# Design review: an antibody Fv against an Asp23/Gls24 family protein

The target was an Asp23/Gls24 family envelope stress response protein from Pseudonocardiaceae.

Target sequence: MTTVAELAHRIAHAVSADPAVARLDAGSLGLVATYVPGGKVAGVRVASPTGPVVLGVVLYLDRPLPEVTARLRELVRSVAGDMAVNVEVAGVVSTVDDAGELPPR

Starting Fv, numbered sequentially along each chain: VH: QVQLVQSGAEVKKPGASVKVSCKASGYTFTDYYMNWVRQAPRQGLEWMGMINPDDGDTRYAQKFKDRVTMTRDTSTSTVYMELSSLRSEDTAVYYCARGKVVDDQPIMYYWGQGTLVTVSS VL: DIVMTQTPLSLSVTPGQPASISCRSSESLDSPYPPPALYWYLHKPGQPPQLLIYLLSLRFSGVPDRFSGSGSGTDFTLKISRVEAEDVGVYYCMQSKQYPPTFGGGTKVEIK

Modelled complex:
Amino acid sequence: MTTVAELAHRIAHAVSADPAVARLDAGSLGLVATYVPGGKVAGVRVASPTGPVVLGVVLYLDRPLPEVTARLRELVRSVAGDMAVNVEVAGVVSTVDDAGELPPR
Amino acid sequence: QVQLVQSGAEVKKPGASVKVSCKASGYTFTDYYMNWVRQAPRQGLEWMGMINPDDGDTRYAQKFKDRVTMTRDTSTSTVYMELSSLRSEDTAVYYCARGKVVDDQPIMYYWGQGTLVTVSS
Amino acid sequence: DIVMTQTPLSLSVTPGQPASISCRSSESLDSPYPPPALYWYLHKPGQPPQLLIYLLSLRFSGVPDRFSGSGSGTDFTLKISRVEAEDVGVYYCMQSKQYPPTFGGGTKVEIK
Repeated sequence: MTTVAELAHRIAHAVSADPAVARLDAGSLGLVATYVPGGKVAGVRVASPTGPVVLGVVLYLDRPLPEVTARLRELVRSVAGDMAVNVEVAGVVSTVDDAGELPPR
Repeated sequence: QVQLVQSGAEVKKPGASVKVSCKASGYTFTDYYMNWVRQAPRQGLEWMGMINPDDGDTRYAQKFKDRVTMTRDTSTSTVYMELSSLRSEDTAVYYCARGKVVDDQPIMYYWGQGTLVTVSS
Repeated sequence: DIVMTQTPLSLSVTPGQPASISCRSSESLDSPYPPPALYWYLHKPGQPPQLLIYLLSLRFSGVPDRFSGSGSGTDFTLKISRVEAEDVGVYYCMQSKQYPPTFGGGTKVEIK
């Protein structure tokens, strides 16, 4: 009924809108992605209509990472159904504004 | 802590232009769209447009596209909104608002304190 | 443009009592990628507008769980389970399904 392509788009839409998510990220090898008609959904890998799901994200460093990753797993389940979700944090973006330099030391 | 600090109140005559600034801090300036929204007295909120600070690309509401110009200065992390050919109905509080674009549509998360622009003879 | 209509225009609520604000869109906000692009903002006196709810039902950072959003199609609701004094202000819904984003006319919430 729901295709892998539809799930990947739905998940990407909801995760991208989370204020702690700076961007979706396919990982260094580009493996966190779902291929769909006309392209790919980077940062969301959906193995089947029942999961598992892997998210690749770059997050803001303004909240504890365990809190954010737990929220993102629940968010995926709320839009895609009860399934296994792994969150891969590909990087963080500092919100400490020491002249806007990134990445921090 | 995300902060958006806008320039101070302006009083303008009809036909003039106004340029409002919005200085961003607490995040990577070029990673997020900046929106402008206004509220005229006894009116609701009205979206005017947005700018991508990374490349300067803009998208304006049809109502304003002939009179509004949005620019940015990445070295100062500042966005500008200029509204020309001012009329009395342009009297409003003007807000900048940081957001994202999802499915080609803006979402606004954090707002500036607002800038009152008064257009009167 | 999608027209957003809010009811009531104002609400006077005894502290600790629930409140419910309705928002209706002129076109369906349903999409192939739920949740709907519907947002709730609170404009407290003397402060900038603040985001309460994004994507229909997701609470923004720091928003208490007494705020909840729901709805589908053209009919949407913000509920406050127990109104507190700090909840006073004007509530706006906003759609961002279709360019340009548009706001409802607002619902003023006051304490009795």

All structures and binding outcomes here were computed, and none came from an assay.

## Round 1: heavy Y32F

Predicted binding placed heavy Y32F above the starting design, and the variant became the parent. Both rings at this CDR-H1 position rested against target Y60, suggesting that the contact needed no hydroxyl. Elsewhere, heavy Q105 gained a hydrogen bond to target H13.

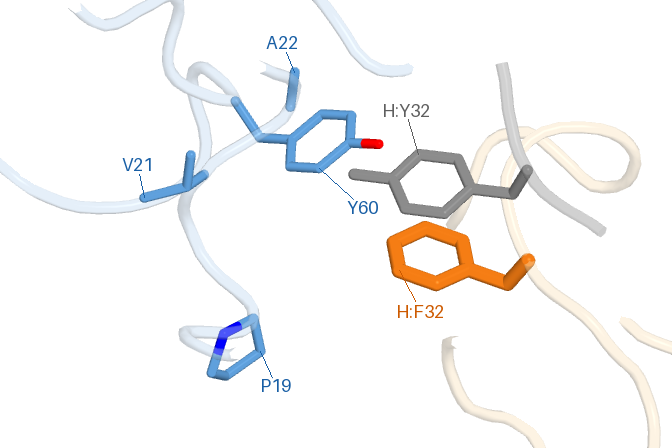
Heavy Y32F, with the old side chain in gray, the new one in orange, and target P19, V21 and Y60 in blue. Dashes in these pictures mark polar contacts in a single prediction; the text follows the consensus of the predictions, so the two can differ.

## Round 2: light Y33P and light Y54R

With light Y33P and Y54R, predicted affinity fell far below the parent's. Light Y33 in CDR-L1 had lain against target H9, and framework residue light Y54 against target A17. The variant could not be placed reliably on the target. Losing either ring may have hurt, but their effects were not separated.

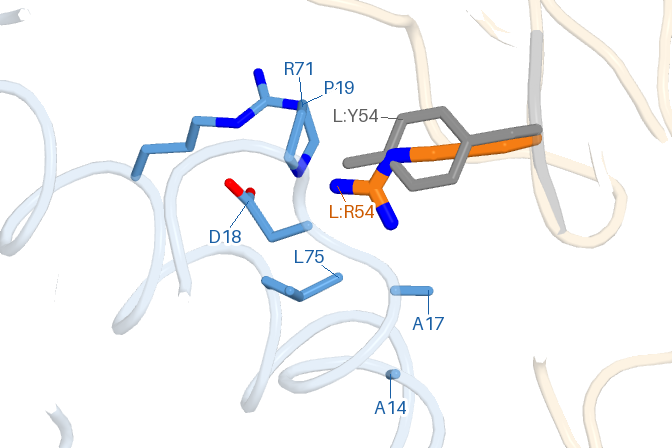
Light Y54R, superimposed on the parent's pose, near target A17, D18 and P19.

## Round 3: heavy T28I and light Y33F

Between the parent and the variant with heavy T28I and light Y33F, the better predicted binder was the variant, which was carried forward. In CDR-H1, heavy T28 had only grazed target S94, T95 and D98, whereas isoleucine settled against target Y60. Light F33 kept the contact with target H9, added one with E6, and hydrogen-bonded through its backbone to target R10. Both replacements offered a less polar packing surface, though neither could be credited alone.

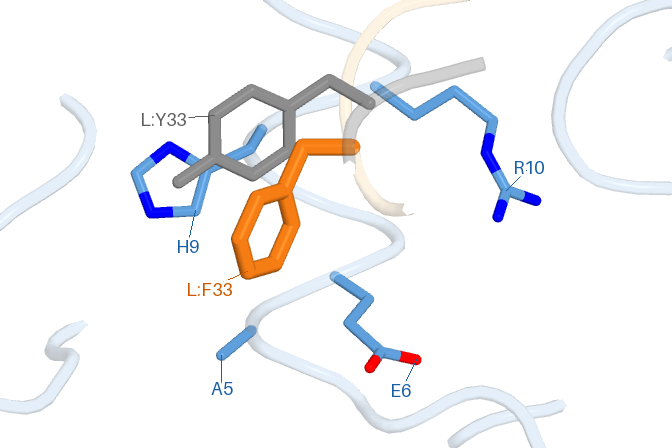
Light Y33F beside target E6, H9 and R10.

## Round 4: light A37Q

Light A37Q sent modelled binding sharply down. Neither residue at this CDR-L1 position held a steady target contact, yet the pose shifted. The light chain gained contacts with target R10, H13 and D18, while heavy D31 left target Y60 and heavy D103 and Q105 lost their hydrogen bonds to target H13. The harm therefore appeared indirect.

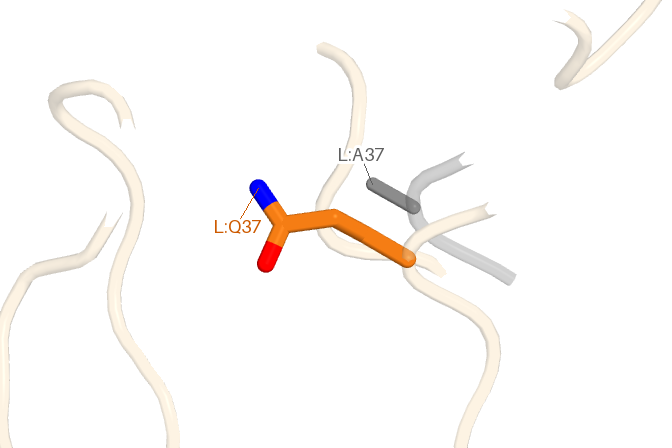
Light A37Q, with no target residue near enough to draw.

## Round 5: heavy V102H

Heavy V102H was expected to bind far more weakly than the parent. This CDR-H3 valine had sat against H13, S16 and A17 on a target helix. Histidine kept those contacts and added hydrogen bonds to target S16 and the H13 backbone. However, the pose moved, and despite other new contacts, heavy D31 lost target Y60 and heavy Q105 lost target H13. The larger ring probably could not fit without displacing the binder.

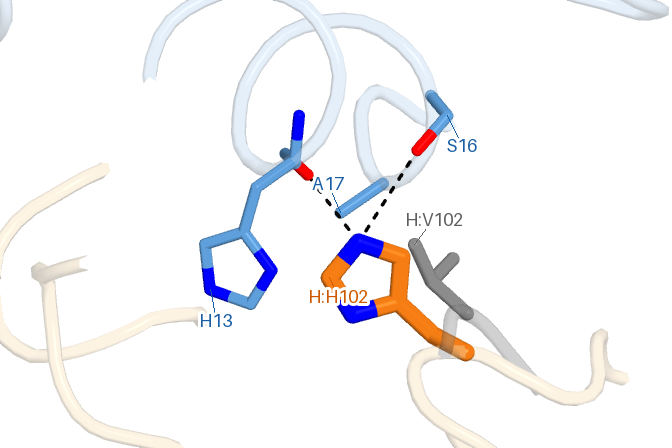
Heavy V102H beside target H13, S16 and A17.

## Round 6: heavy D31V and heavy I107V

Computed binding after heavy D31V and I107V was much weaker. In CDR-H1, heavy V31 touched target Y60 and V93 but lacked the aspartate's hydrogen bond to Y60. In CDR-H3, the shorter heavy V107 no longer held contact with target A17. The pose also shifted, and either loss could have contributed.

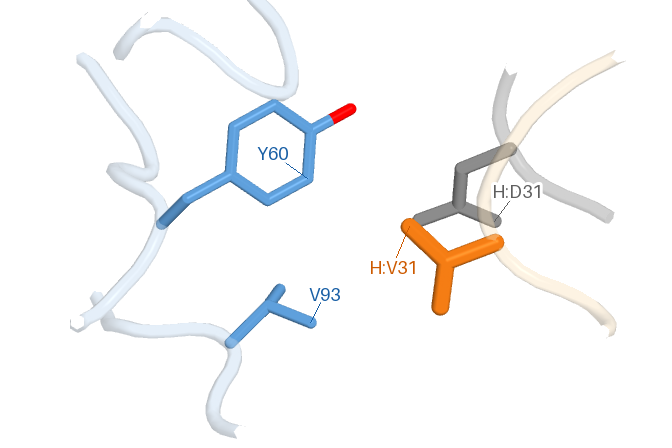
Heavy D31V near target Y60 and V93.

## Round 7: heavy K100E

The prediction put heavy K100E far below the parent. This CDR-H3 lysine had donated hydrogen bonds to the backbone of target S16, D18 and V21, where the helix gave way to a loop. Glutamate could not donate those bonds and was probably repelled by the carbonyl oxygens. The binder adopted a different pose, in which heavy E100 hydrogen-bonded to target T69 and formed a salt bridge with target R73.

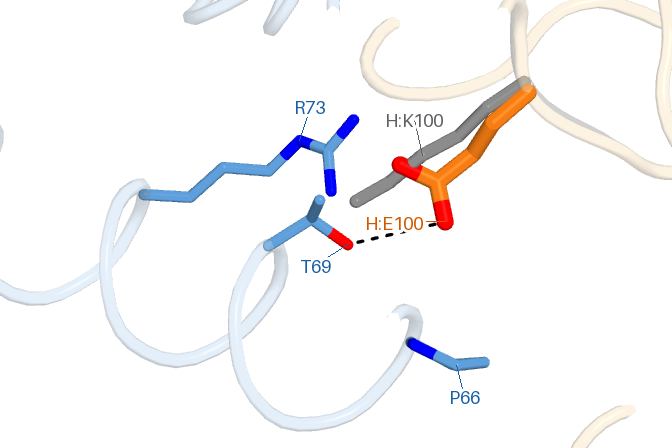
Heavy K100E near target P66, T69 and R73, with the parent superimposed on the variant's pose.

## Round 8: light P35K

For light P35K, modelled affinity fell steeply relative to the parent. Lysine preserved this CDR-L1 position's contact with target V79, but light F33 lost target E6 and light L55 lost target A14. The proline may have held the loop in a shape that supported the surrounding contacts.

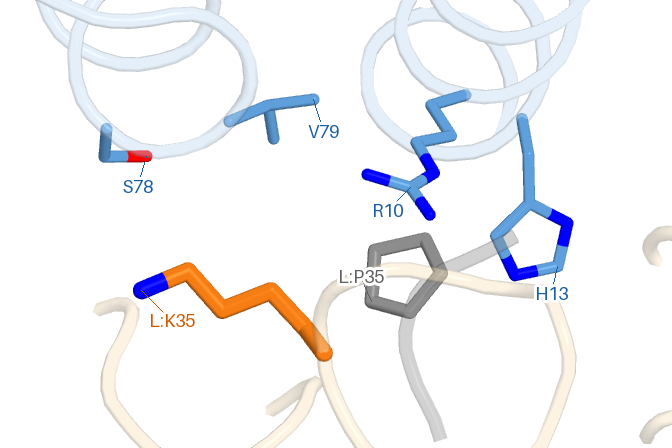
Light P35K among target R10, H13, S78 and V79.

## Round 9: heavy V102T

Of the parent and the heavy V102T variant, the parent was by far the better predicted binder. No dependable pose emerged for the variant. Threonine nearly matched valine in size, so the likely problem was a hydroxyl in place of a methyl group at the contact with target H13, S16 and A17.

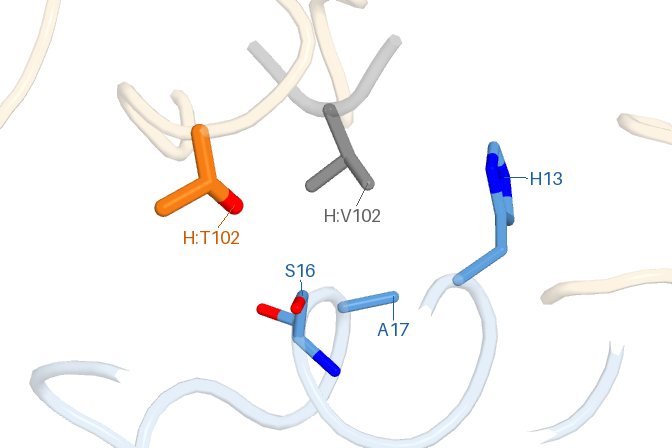
Heavy V102T, overlaid on the parent's pose, beside target H13, S16 and A17.

## Round 10: heavy V102D

With heavy V102D, predicted binding went down greatly, and the pose was again uncertain. Burying a carboxylate where valine had met the target helix would probably have been costly. Together with histidine and threonine, this suggested a site suited to a compact, nonpolar side chain.

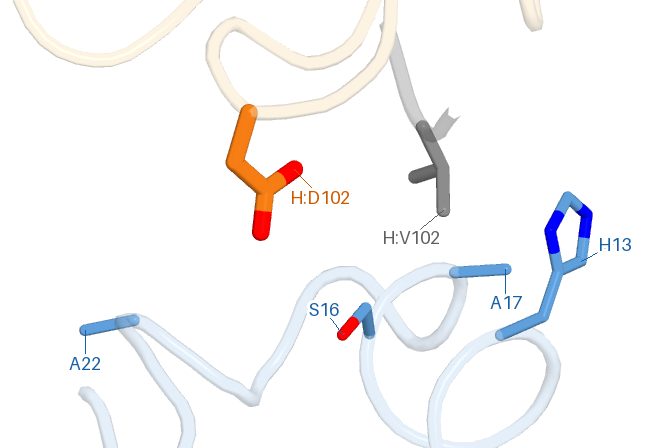
Heavy V102D, overlaid on the parent's pose, near target H13, S16, A17 and A22.

## Round 11: heavy I28N

For heavy I28N, the expectation was weaker binding than the parent's. Isoleucine had leaned on target Y60, while asparagine found no lasting contact, and heavy D31 lost its hydrogen bond to the same tyrosine. Nonpolar packing at heavy position 28 may have helped seat the rest of CDR-H1.

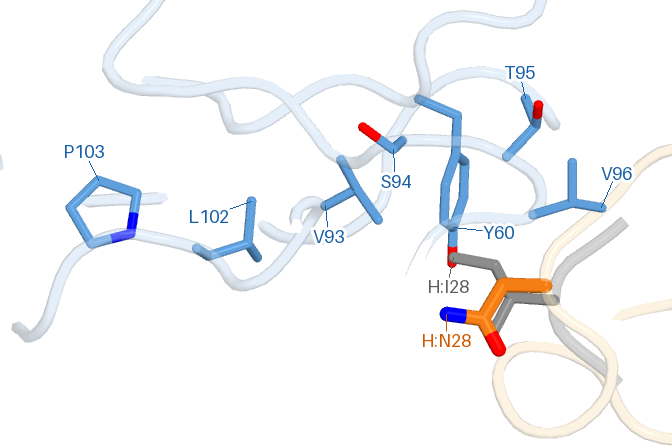
Heavy I28N near target Y60, V93, S94 and T95.

## Round 12: light P34S

Predicted binding after light P34S was stronger, and this variant became the parent. Serine kept the proline's contact with target H13 and added a backbone hydrogen bond to target R10. Nearby in CDR-L1, the backbone of light S31 also bonded to target R10, light P32 reached target E6, and light P35 reached target H13. Removing the proline's constraint plausibly let the loop settle along the helix.

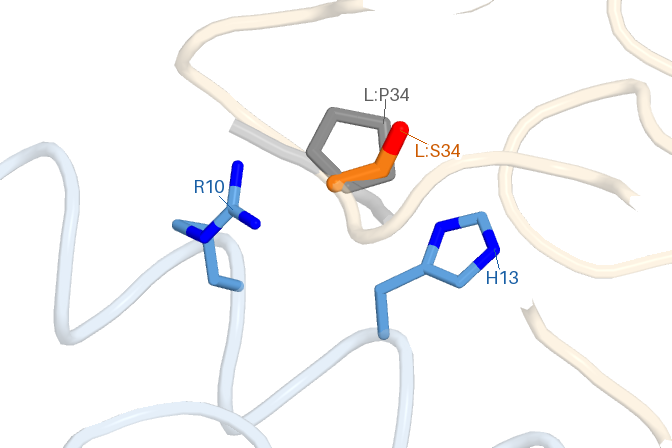
Light P34S beside target R10 and H13.

## Round 13: light A37Q

On the new parent, the prediction placed light A37Q about level, and it was not kept. Glutamine now touched target H13, but the hydrogen bonds from heavy Q105 to target H13 and light S61 to target R63 disappeared, as did light F33's contact with target E6. The contrast with round 4 suggested that serine at light position 34 made the loop more accommodating.

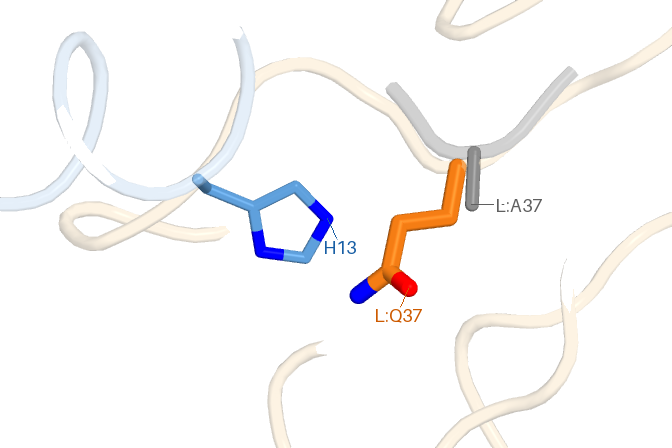
Light A37Q beside target H13.

## Round 14: heavy F32Y

With the reversion heavy F32Y, computed affinity dropped far below the parent's. Both rings met target Y60, so the contacts did not explain the gap. The direction agreed with round 1, and an awkwardly buried hydroxyl was one possible cause.

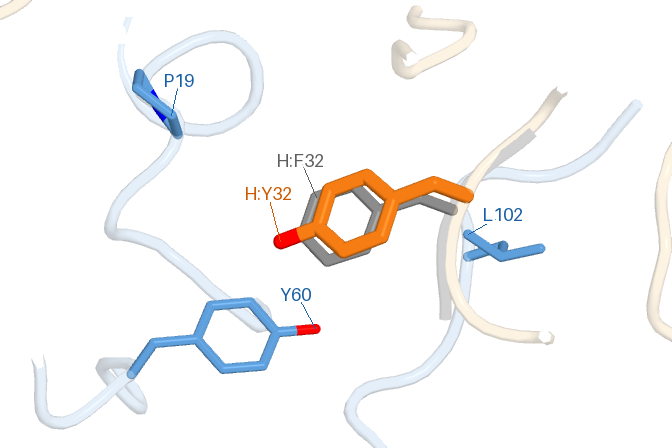
Heavy F32Y near target P19, Y60 and L102.

## Round 15: heavy D31M

Between heavy D31M and the parent, the prediction strongly favored the parent. Methionine lay against target V93, giving up the aspartate's packing and hydrogen bond with target Y60. Heavy I28 also left that tyrosine for target T95 and V96, and heavy Q105 lost its bond to target H13. As in round 6, a nonpolar contact seemed a poor substitute for the bond to target Y60.

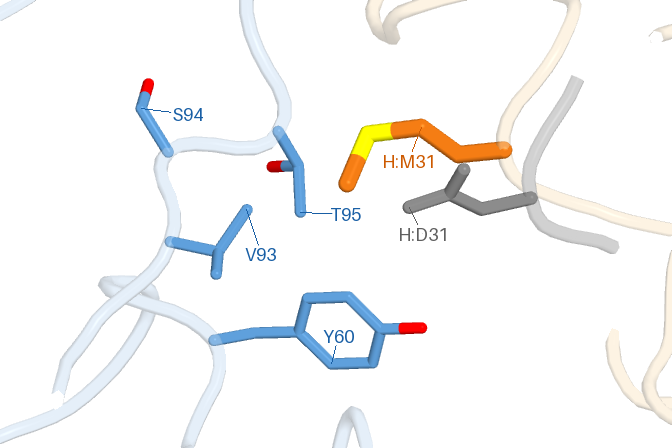
Heavy D31M near target Y60, V93, S94 and T95.

## Round 16: heavy K100V

Heavy K100V brought predicted binding down sharply, leaving no trustworthy pose. Valine had neither the reach nor the side-chain donors to engage the backbone of target S16, D18 and V21. Since a neutral replacement and an acidic one both fared badly, losing the lysine's bonds was the likely common cause.

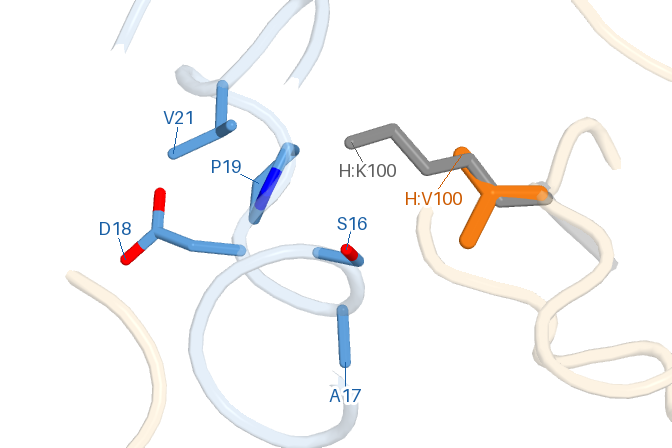
Heavy K100V, superimposed on the parent's pose, near target S16, D18 and V21.

## The design with heavy T28I and Y32F, light Y33F and P34S

The best design came from round 12 and carried these four replacements. It was predicted to bind far better than the starting Fv, and its interface was modelled with confidence.

Final sequence: VH: QVQLVQSGAEVKKPGASVKVSCKASGYIFTDFYMNWVRQAPRQGLEWMGMINPDDGDTRYAQKFKDRVTMTRDTSTSTVYMELSSLRSEDTAVYYCARGKVVDDQPIMYYWGQGTLVTVSS VL: DIVMTQTPLSLSVTPGQPASISCRSSESLDSPFSPPALYWYLHKPGQPPQLLIYLLSLRFSGVPDRFSGSGSGTDFTLKISRVEAEDVGVYYCMQSKQYPPTFGGGTKVEIK

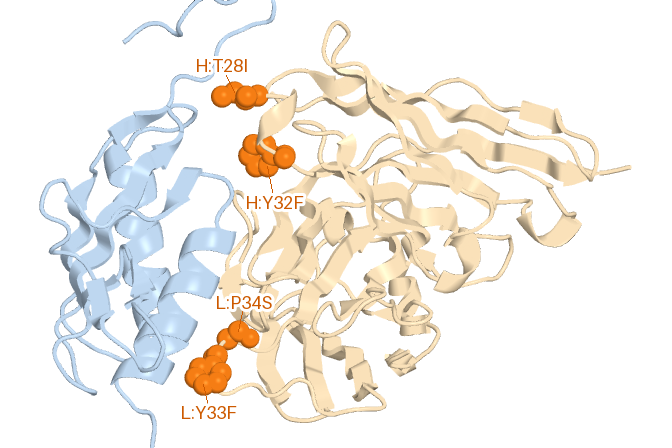
The whole final complex, with the target in pale blue, the binder in pale orange, and side chains that differ from the start as orange spheres.

## What the predictions favored

In CDR-H3, the predictions favored the long, positive heavy K100 against the backbone of target S16, D18 and V21, and the compact, nonpolar heavy V102 against target H13, S16 and A17. Heavy D103, Q105 and Y109 supplied further hydrogen bonds but were never varied, nor were the CDR-L2 contacts.

Around target Y60, the preferred set was an aliphatic heavy I28, a hydrogen-bonding heavy D31 and an aromatic heavy F32 without a hydroxyl. Along target E6 to H13, it was light F33, a more flexible light S34 and a retained light P35. Heavy I107 and light Y54 both covered target A17 and seemed worth keeping, although each was changed only as part of a pair.

The predictions argued against polar or charged residues at heavy 102, asparagine at heavy 28, tyrosine at heavy 32, and giving up heavy D31, heavy K100 or light P35. New contacts did not improve predicted binding when they pulled the heavy chain away from target Y60 and H13.